# Mutating a minibinder against a DUF6565 domain-containing protein

The target is a DUF6565 domain-containing protein from Parabacteroides.

Target sequence: MKKVLFMLLVMFALSACQSKDSYVKEFSDFVDKVEMEAADYTDKDWKKADLKFSDLSTNLYAKFEEELNADEKAEIIKLQATYAGLKMKAGVKDAAKKVDKFLDGLKEGTK

Starting binder: SREAKRLLAQLEDGIGRIFKKLAKNPGSDVRELKAQVTTHIRNFEVEMIVVLGADPKAAVALTDELVQKLLDEADTLFAPIIHVSQ

Co-folded model of the target and the binder:
Amino acid sequence: MKKVLFMLLVMFALSACQSKDSYVKEFSDFVDKVEMEAADYTDKDWKKADLKFSDLSTNLYAKFEEELNADEKAEIIKLQATYAGLKMKAGVKDAAKKVDKFLDGLKEGTK
Amino acid sequence: SREAKRLLAQLEDGIGRIFKKLAKNPGSDVRELKAQVTTHIRNFEVEMIVVLGADPKAAVALTDELVQKLLDEADTLFAPIIHVSQ
Repeated sequence: MKKVLFMLLVMFALSACQSKDSYVKEFSDFVDKVEMEAADYTDKDWKKADLKFSDLSTNLYAKFEEELNADEKAEIIKLQATYAGLKMKAGVKDAAKKVDKFLDGLKEGTK
Repeated sequence: SREAKRLLAQLEDGIGRIFKKLAKNPGSDVRELKAQVTTHIRNFEVEMIVVLGADPKAAVALTDELVQKLLDEADTLFAPIIHVSQ
């Protein structure tokens, strides 16, 4: 009887924590995946990633905001900043490739 | 050429450091850092024309596109963070 009640209390506690903890983990897992894969992302991949980032940053954040403590909110801000840094790094690298192609075109202009 | 690759590497590194700084300090003054990015790109534009002999119209078209794209992207990505952090 006491063991069954304890198991139910643990299951309730895990379920309640998993609601907001699932959100924080989902955001973290998403950013980790982007960090691992971004070198190979196409424009289509980035558009899909931006939609997911927007949902995590607005819709889902609003849903769980009142349940998050200060440390968890700081973690979400850190995840948002990490994603922004990853996308801007890719954008700068893509810009550099475009410039490199432009500069190679100057060589073919025979000067 | 070797000079062109050096100048491009300097541009990429300079801009990359600015956005890395924004990512590490999302409450930073985005406006000032975006102005620094623009200055880097315009200085590189002059180098493309004067040092590397690029056609001015083509160089300006390229750098205008880069400024617009990078700064618009930065606004999209960092503005929501500033709002969330207060």

Every structure and binding outcome here comes from computational prediction, not from measurement.

## Along the binder's first and third helices

Is it true that the Glu73Asp/Ile81Trp mutant binds more poorly than the starting design?

Yes, predicted binding is weaker, so the starting design remains the baseline. In the binder's third helix, the shorter Asp73 forms a salt bridge with the target's Lys87 but loses Met88. Trp81 keeps isoleucine's contact with target Gln80 and adds Ala81 and Ala84. These gains may not offset the losses, which include binder Lys5's salt bridge to target Asp100.

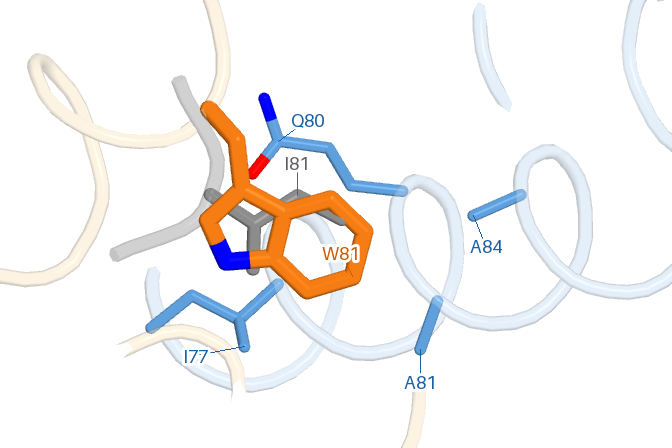
Ile81Trp beside target Gln80, Ala81 and Ala84, with the old side chain gray, the new one orange and target residues blue. The close-ups each come from a single predicted structure, whose polar contacts are dashed; the description keeps to bonds found in a majority of the models.

How should Leu8Arg/Phe19Gly rank against the baseline?

Far below it in predicted binding. In the first helix, Arg8 takes over Lys5's salt bridge to target Asp100 but lacks leucine's contact with target Leu103. Phe19 rests against the target's Met88 and Val92, whereas glycine only grazes Gly85 and Met88. Both mutations probably leave hydrophobic target surface poorly covered.

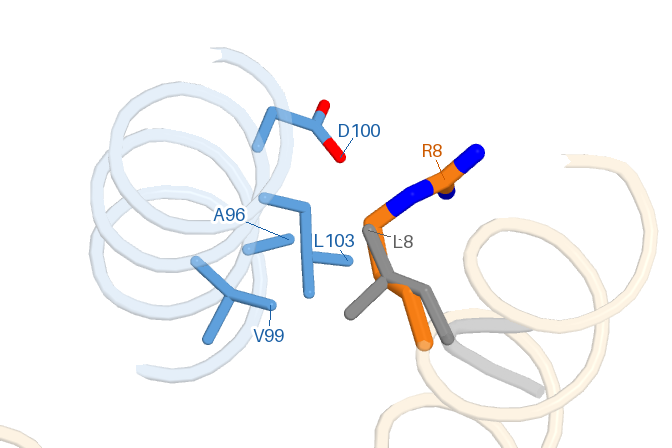
Leu8Arg beside target Ala96, Val99, Asp100 and Leu103.

## The second helix, behind the contact surface

What is Thr38Ile/Ile41Leu likely to do to binding?

It is predicted to enhance it, and this mutant becomes the baseline. Neither position touches the target steadily, before or after. Elsewhere, binder Leu52 gains target Leu103 and binder Leu70 gains target Ala95, while the binder's Leu8 and Glu73 lose target Leu103 and Lys87, respectively. Repacking within the binder may be responsible, though neither mutation can be credited alone.

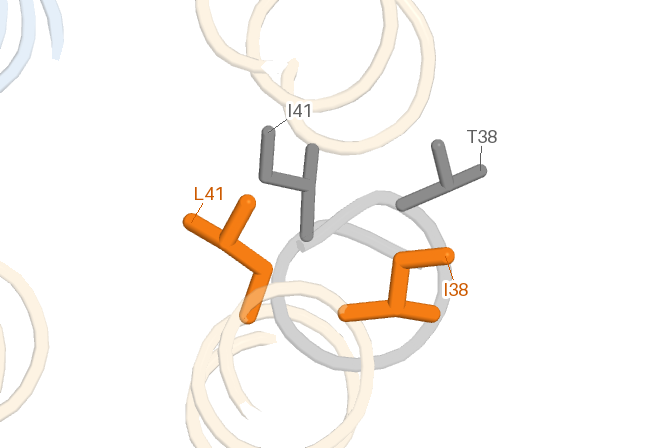
Thr38Ile and Ile41Leu, with no target residue near enough to draw.

## Facing the target from Ala84 to Leu103

Is Phe19Leu/Phe78Ala predicted to strengthen or weaken binding?

To weaken it greatly, and the complex cannot be modelled with confidence. In the baseline, both phenylalanines lie against the target's Met88, with Phe19 also covering target Val92 and Phe78 target Ala84. Smaller side chains plausibly leave this patch underfilled.

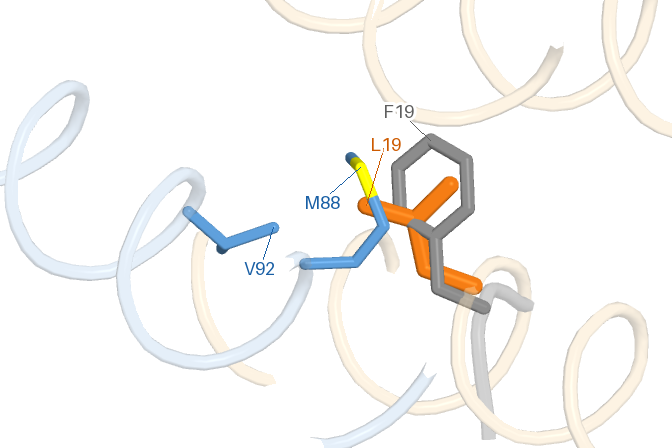
Phe19Leu, laid onto the baseline pose, near target Met88 and Val92.

Could you assess whether Glu12Pro/Lys69Asp makes a better or a worse binder?

A far worse one by prediction, with no reliable pose. Binder Glu12 ordinarily meets target Ala96, and proline there may disrupt the first helix. Asp69 would remove a positive charge near the target's Lys98, which looks helpful, but its own effect cannot be separated.

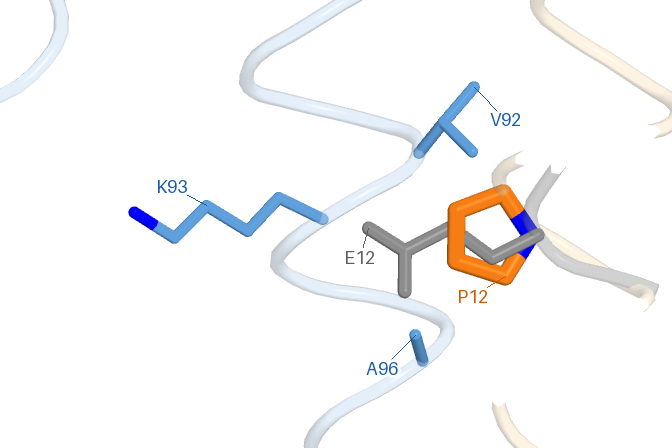
Glu12Pro, laid onto the baseline pose, near target Val92, Lys93 and Ala96.

Does Met48Ile/Glu73Asp bind more poorly than the baseline, as a colleague thinks?

Yes, it is predicted to bind much more poorly. Met48, in the binder's second helix, lies against target Phe102 and Leu103, which isoleucine only brushes. Asp73 likewise retains little of glutamate's contact with target Met88. Both replacements may lack reach, and binder Leu70 also leaves target Val92 and Ala95.

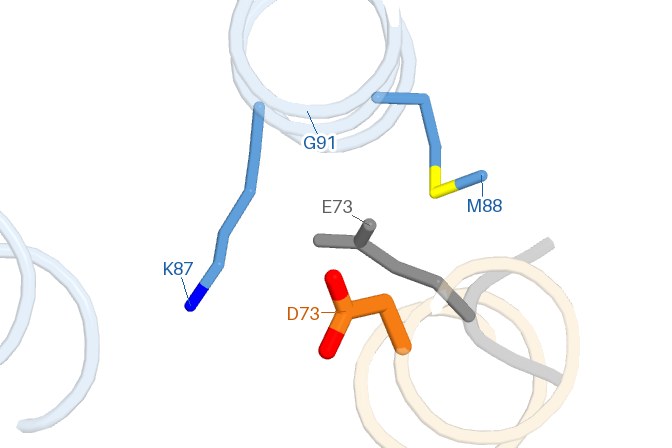
Glu73Asp beside target Lys87, Met88 and Gly91.

Where does Ala58Ser/Glu73Trp rank against the baseline?

Far lower in computed binding. Ser58 keeps alanine's contact with target Phe102, while Trp73 spreads beyond the target's Met88 to Trp46, Lys87, Ala90 and Gly91. However, binder Phe19 and Leu70 both lose target Val92, suggesting that the new contacts come at the expense of central packing.

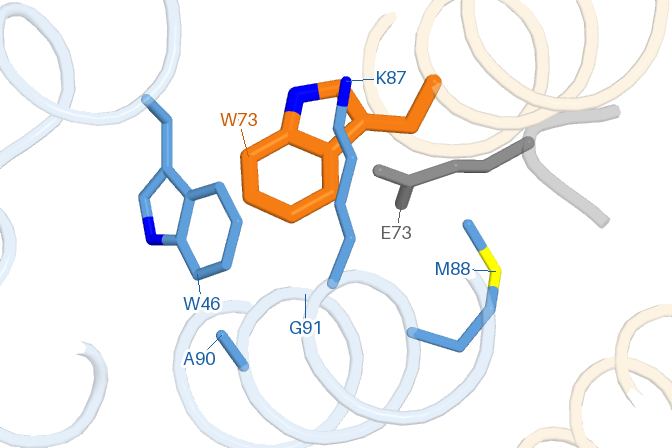
Glu73Trp among target Trp46, Lys87, Met88, Ala90 and Gly91.

What effect is Met48Leu/Leu70Tyr likely to have?

It is expected to diminish binding sharply. Leu48 keeps target Phe102 but loses Leu103. Where binder Leu70 covers target Val92 and Ala95, tyrosine meets Met88, Gly91 and Val92 and hydrogen-bonds to the backbone of Gly91. The binder shifts, perhaps to accommodate the ring, and its first helix loses contacts with target Val92, Ala96 and Asp100 while making others.

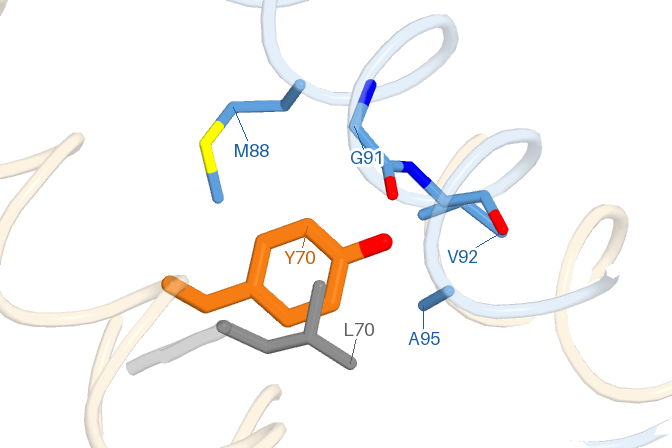
Leu70Tyr beside target Met88, Gly91, Val92 and Ala95.

Does Ala4Lys/Leu70Trp strengthen or weaken predicted binding?

It weakens it greatly. Binder Ala4 hardly reaches the target's Leu103, whereas lysine rests on it and forms salt bridges with target Asp100 and Asp104. Trp70, though, exchanges target Val92 and Ala95 for Met88, and the pose moves again. As with tyrosine, a large ring may fit this site poorly.

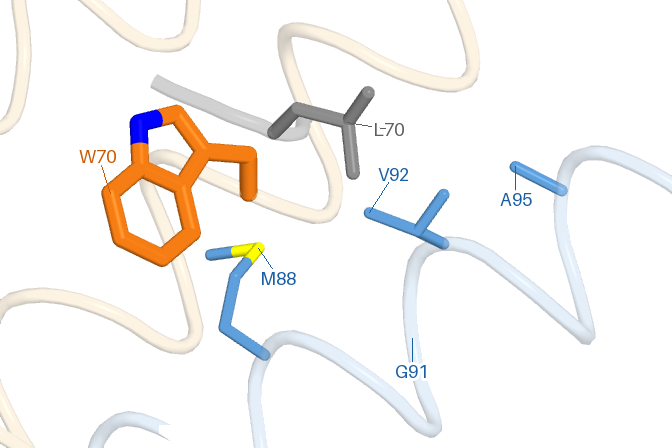
Leu70Trp beside target Met88, Gly91, Val92 and Ala95.

Would you judge Ile15Trp/Ala74Tyr a better or a worse binder?

A much worse one in the predictions, which cannot place it confidently. In the baseline, binder Ile15 touches target Val92 and binder Ala74 touches target Met88. Bulky aromatics at positions already in contact probably crowd the interface.

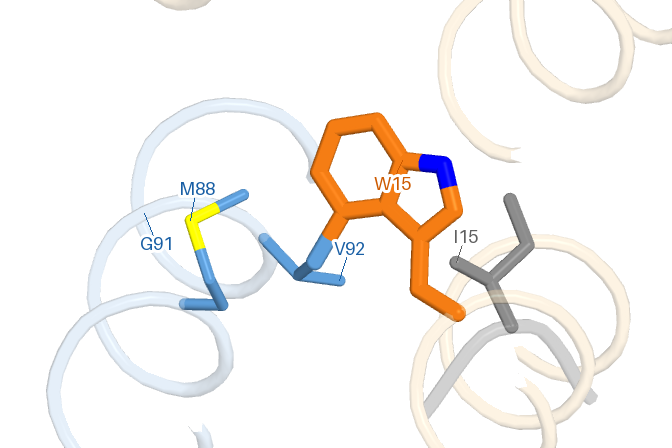
Ile15Trp, laid onto the baseline pose, near target Met88, Gly91 and Val92.

Is it true that Gly16Glu/Glu73Arg binds less well than the baseline?

Yes, modelled binding is far weaker. Binder position 16 merely trades a glancing contact with target Val92 for one with Lys89. Arg73 keeps the target's Met88, adds Lys87 and Gly91, and hydrogen-bonds to the Lys87 backbone. Hydrophobic losses may matter more: binder Phe19, Leu70 and Phe78 part from target Val92, Ala95 and Met88, respectively.

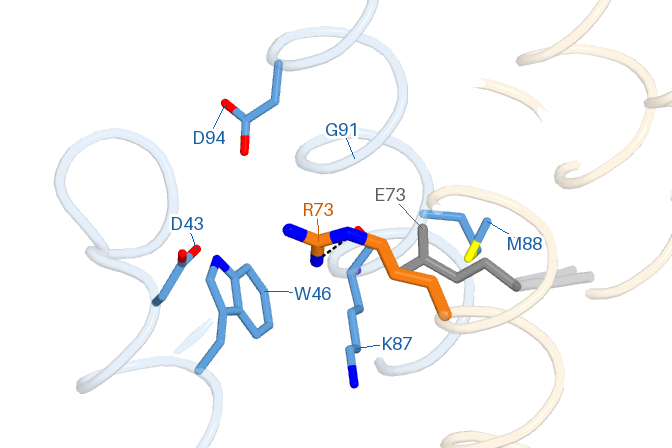
Glu73Arg near target Trp46, Lys87, Met88, Gly91 and Asp94.

## The central patch and its flanks

How does Leu77Ile/Ser85Tyr rank against the baseline?

Far beneath it in predicted binding. Tyr85 reaches the target's Ile77, where serine has no lasting contact. At binder position 77, isoleucine keeps target Ala84 and Lys87 but loses Met88, as does binder Glu73. Branching closer to the backbone may leave isoleucine unable to fill leucine's place.

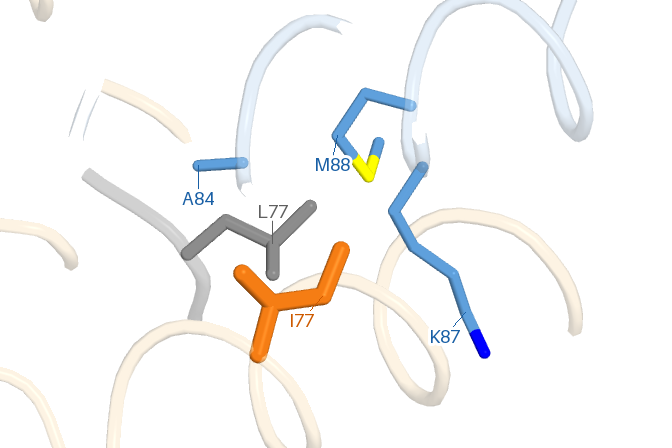
Binder Leu77Ile beside target Ala84, Lys87 and Met88.

What is Ala23Val/Ala58Phe likely to do?

It is predicted to diminish binding severely, and no dependable pose emerges. In the baseline, binder Ala23 skims target Ala81 and Gly85, and binder Ala58 sits against target Phe102. There may be too little room for larger side chains, particularly another ring beside Phe102.

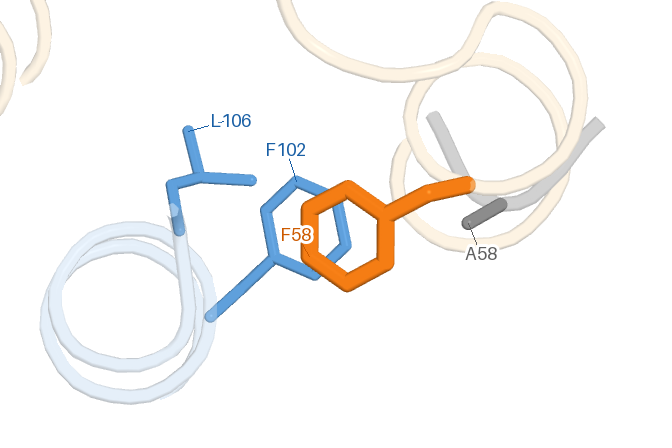
Ala58Phe, laid onto the baseline pose, near target Phe102 and Leu106.

Is Leu70Val/Val84Trp expected to strengthen or weaken binding?

To weaken it greatly, again leaving the pose uncertain. Valine may be too short to preserve binder Leu70's contacts with target Val92 and Ala95. Tryptophan adds bulk where binder Val84 only grazes target Ile77, so either mutation could be responsible.

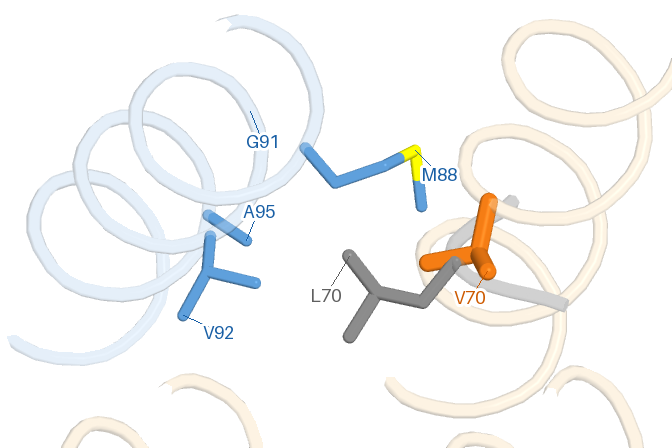
Leu70Val near target Met88, Gly91, Val92 and Ala95.

Could you say whether Ala23Tyr/Leu66Val gives a better or a worse binder?

A far worse one, as computed. Tyr23 firms up alanine's faint contact with target Ala81, but binder Pro26 and Ile81 lose that residue. Val66 only brushes the target's Ala95, against which leucine packs. The pair may add bulk on one flank while loosening the other.

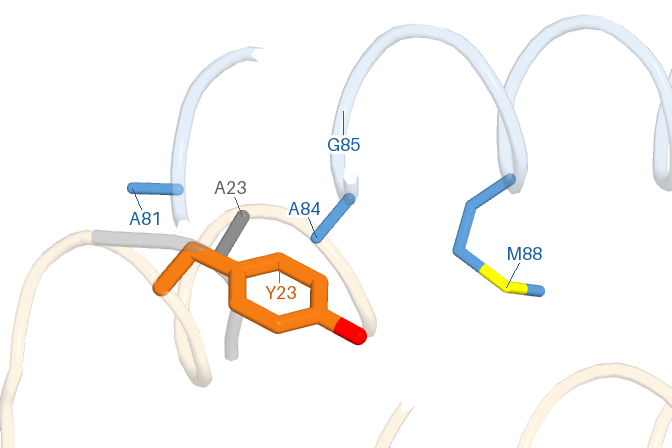
Ala23Tyr near target Ala81, Ala84, Gly85 and Met88, with the old binder laid onto the new pose.

Does Lys69Gln/Leu77His bind more poorly, as a colleague suspects?

Yes, its predicted binding falls below the baseline. Gln69 replaces a like-charge pairing near target Lys98 with hydrogen bonds to target Asp94 and Lys98. His77 keeps the target's Ala84 and Lys87 but, like isoleucine, loses Met88. That loss may outweigh the improved polar contacts.

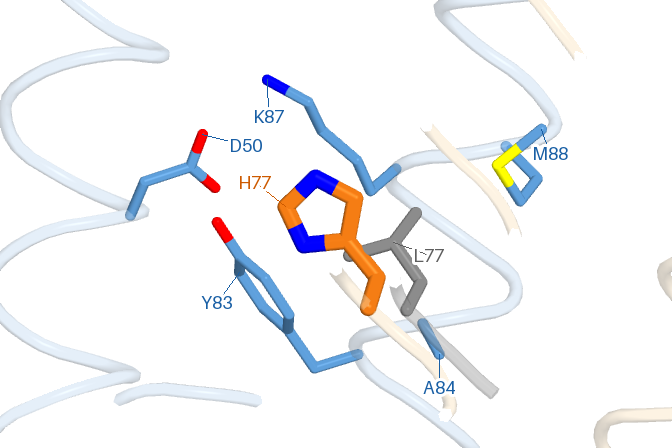
Leu77His near target Tyr83, Ala84, Lys87 and Met88.

## At and beyond the rim

Where should Ala54Val/Phe78Thr be ranked?

Far below the baseline in predicted binding, without a trustworthy pose. Valine may crowd the binder loop where Ala54 meets target Phe102 and Leu106. Thr78, like alanine earlier, removes the ring that covers target Ala84 and Met88, probably leaving a gap.

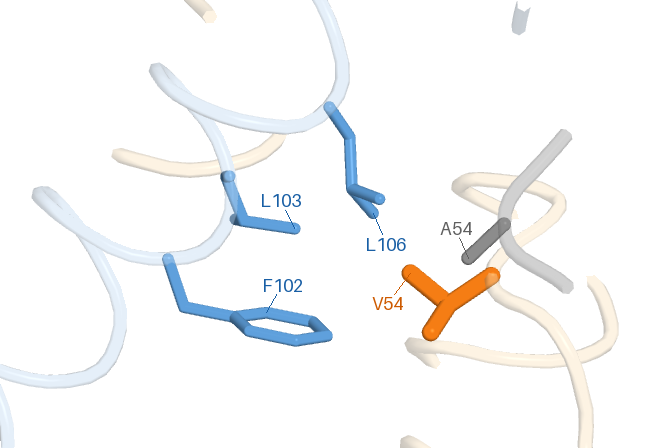
Ala54Val near target Phe102, Leu103 and Leu106.

What is Arg2Lys/Glu47Gln likely to do to binding?

It is predicted to enhance it greatly, and this mutant becomes the baseline. Lys2 keeps a positive charge and Gln47 removes a negative one, but neither position has a stable target contact before or after. The pose shifts: binder Leu8, Leu11 and Glu12 gain target Ala95, Val92 and Lys89, respectively, while binder Leu8, Glu12 and Ile15 lose target Asp100, Ala96 and Val92. The contacts do not explain how the mutations bring this about.

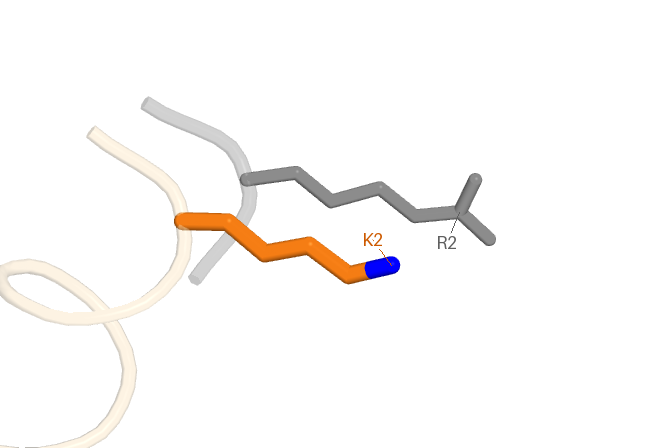
Arg2Lys, with the old binder laid onto the new pose and no target residue near enough to draw.

## The whole interface

The best design carries Arg2Lys, Thr38Ile, Ile41Leu and Glu47Gln. Its interface is confidently modelled, and its predicted binding is far stronger than the starting design's.

Final binder: SKEAKRLLAQLEDGIGRIFKKLAKNPGSDVRELKAQVITHLRNFEVQMIVVLGADPKAAVALTDELVQKLLDEADTLFAPIIHVSQ

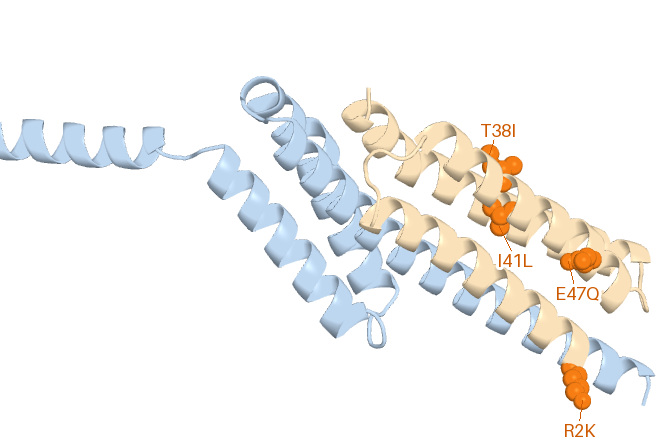
The final complex, with the target pale blue, the binder pale orange and the mutated side chains as orange spheres.

The predictions favor closely fitted hydrophobic side chains along the target's helical surface. At the center of the final complex, binder Ile15, Phe19, Leu70, Ala74 and Leu77 surround target Met88, while binder Leu11 and Leu70 cover target Val92, beside a salt bridge from binder Glu12 to target Lys93. On one flank, binder Leu8, Leu52, Ala58, Leu62 and Leu66 cover the target's face from Ala95 to Leu103. On the other, binder Leu22, Pro26 and Val84 meet target Ile77.

Because the mutations come in pairs, preferences at single positions are inferences. In the binder, the predictions favor leucine at 8, 66, 70 and 77, alanine at 23, 54, 58 and 74, and phenylalanine at 19. They also favor retaining Met48, Glu73 and Phe78, although these are not among the final pose's main contacts.

They disfavor shrinking the hydrophobic anchors, adding large rings at positions already in contact, putting proline in the first helix, and trading central packing for salt bridges or hydrogen bonds. The predicted gains come from keeping the contact residues and making modest changes away from the interface.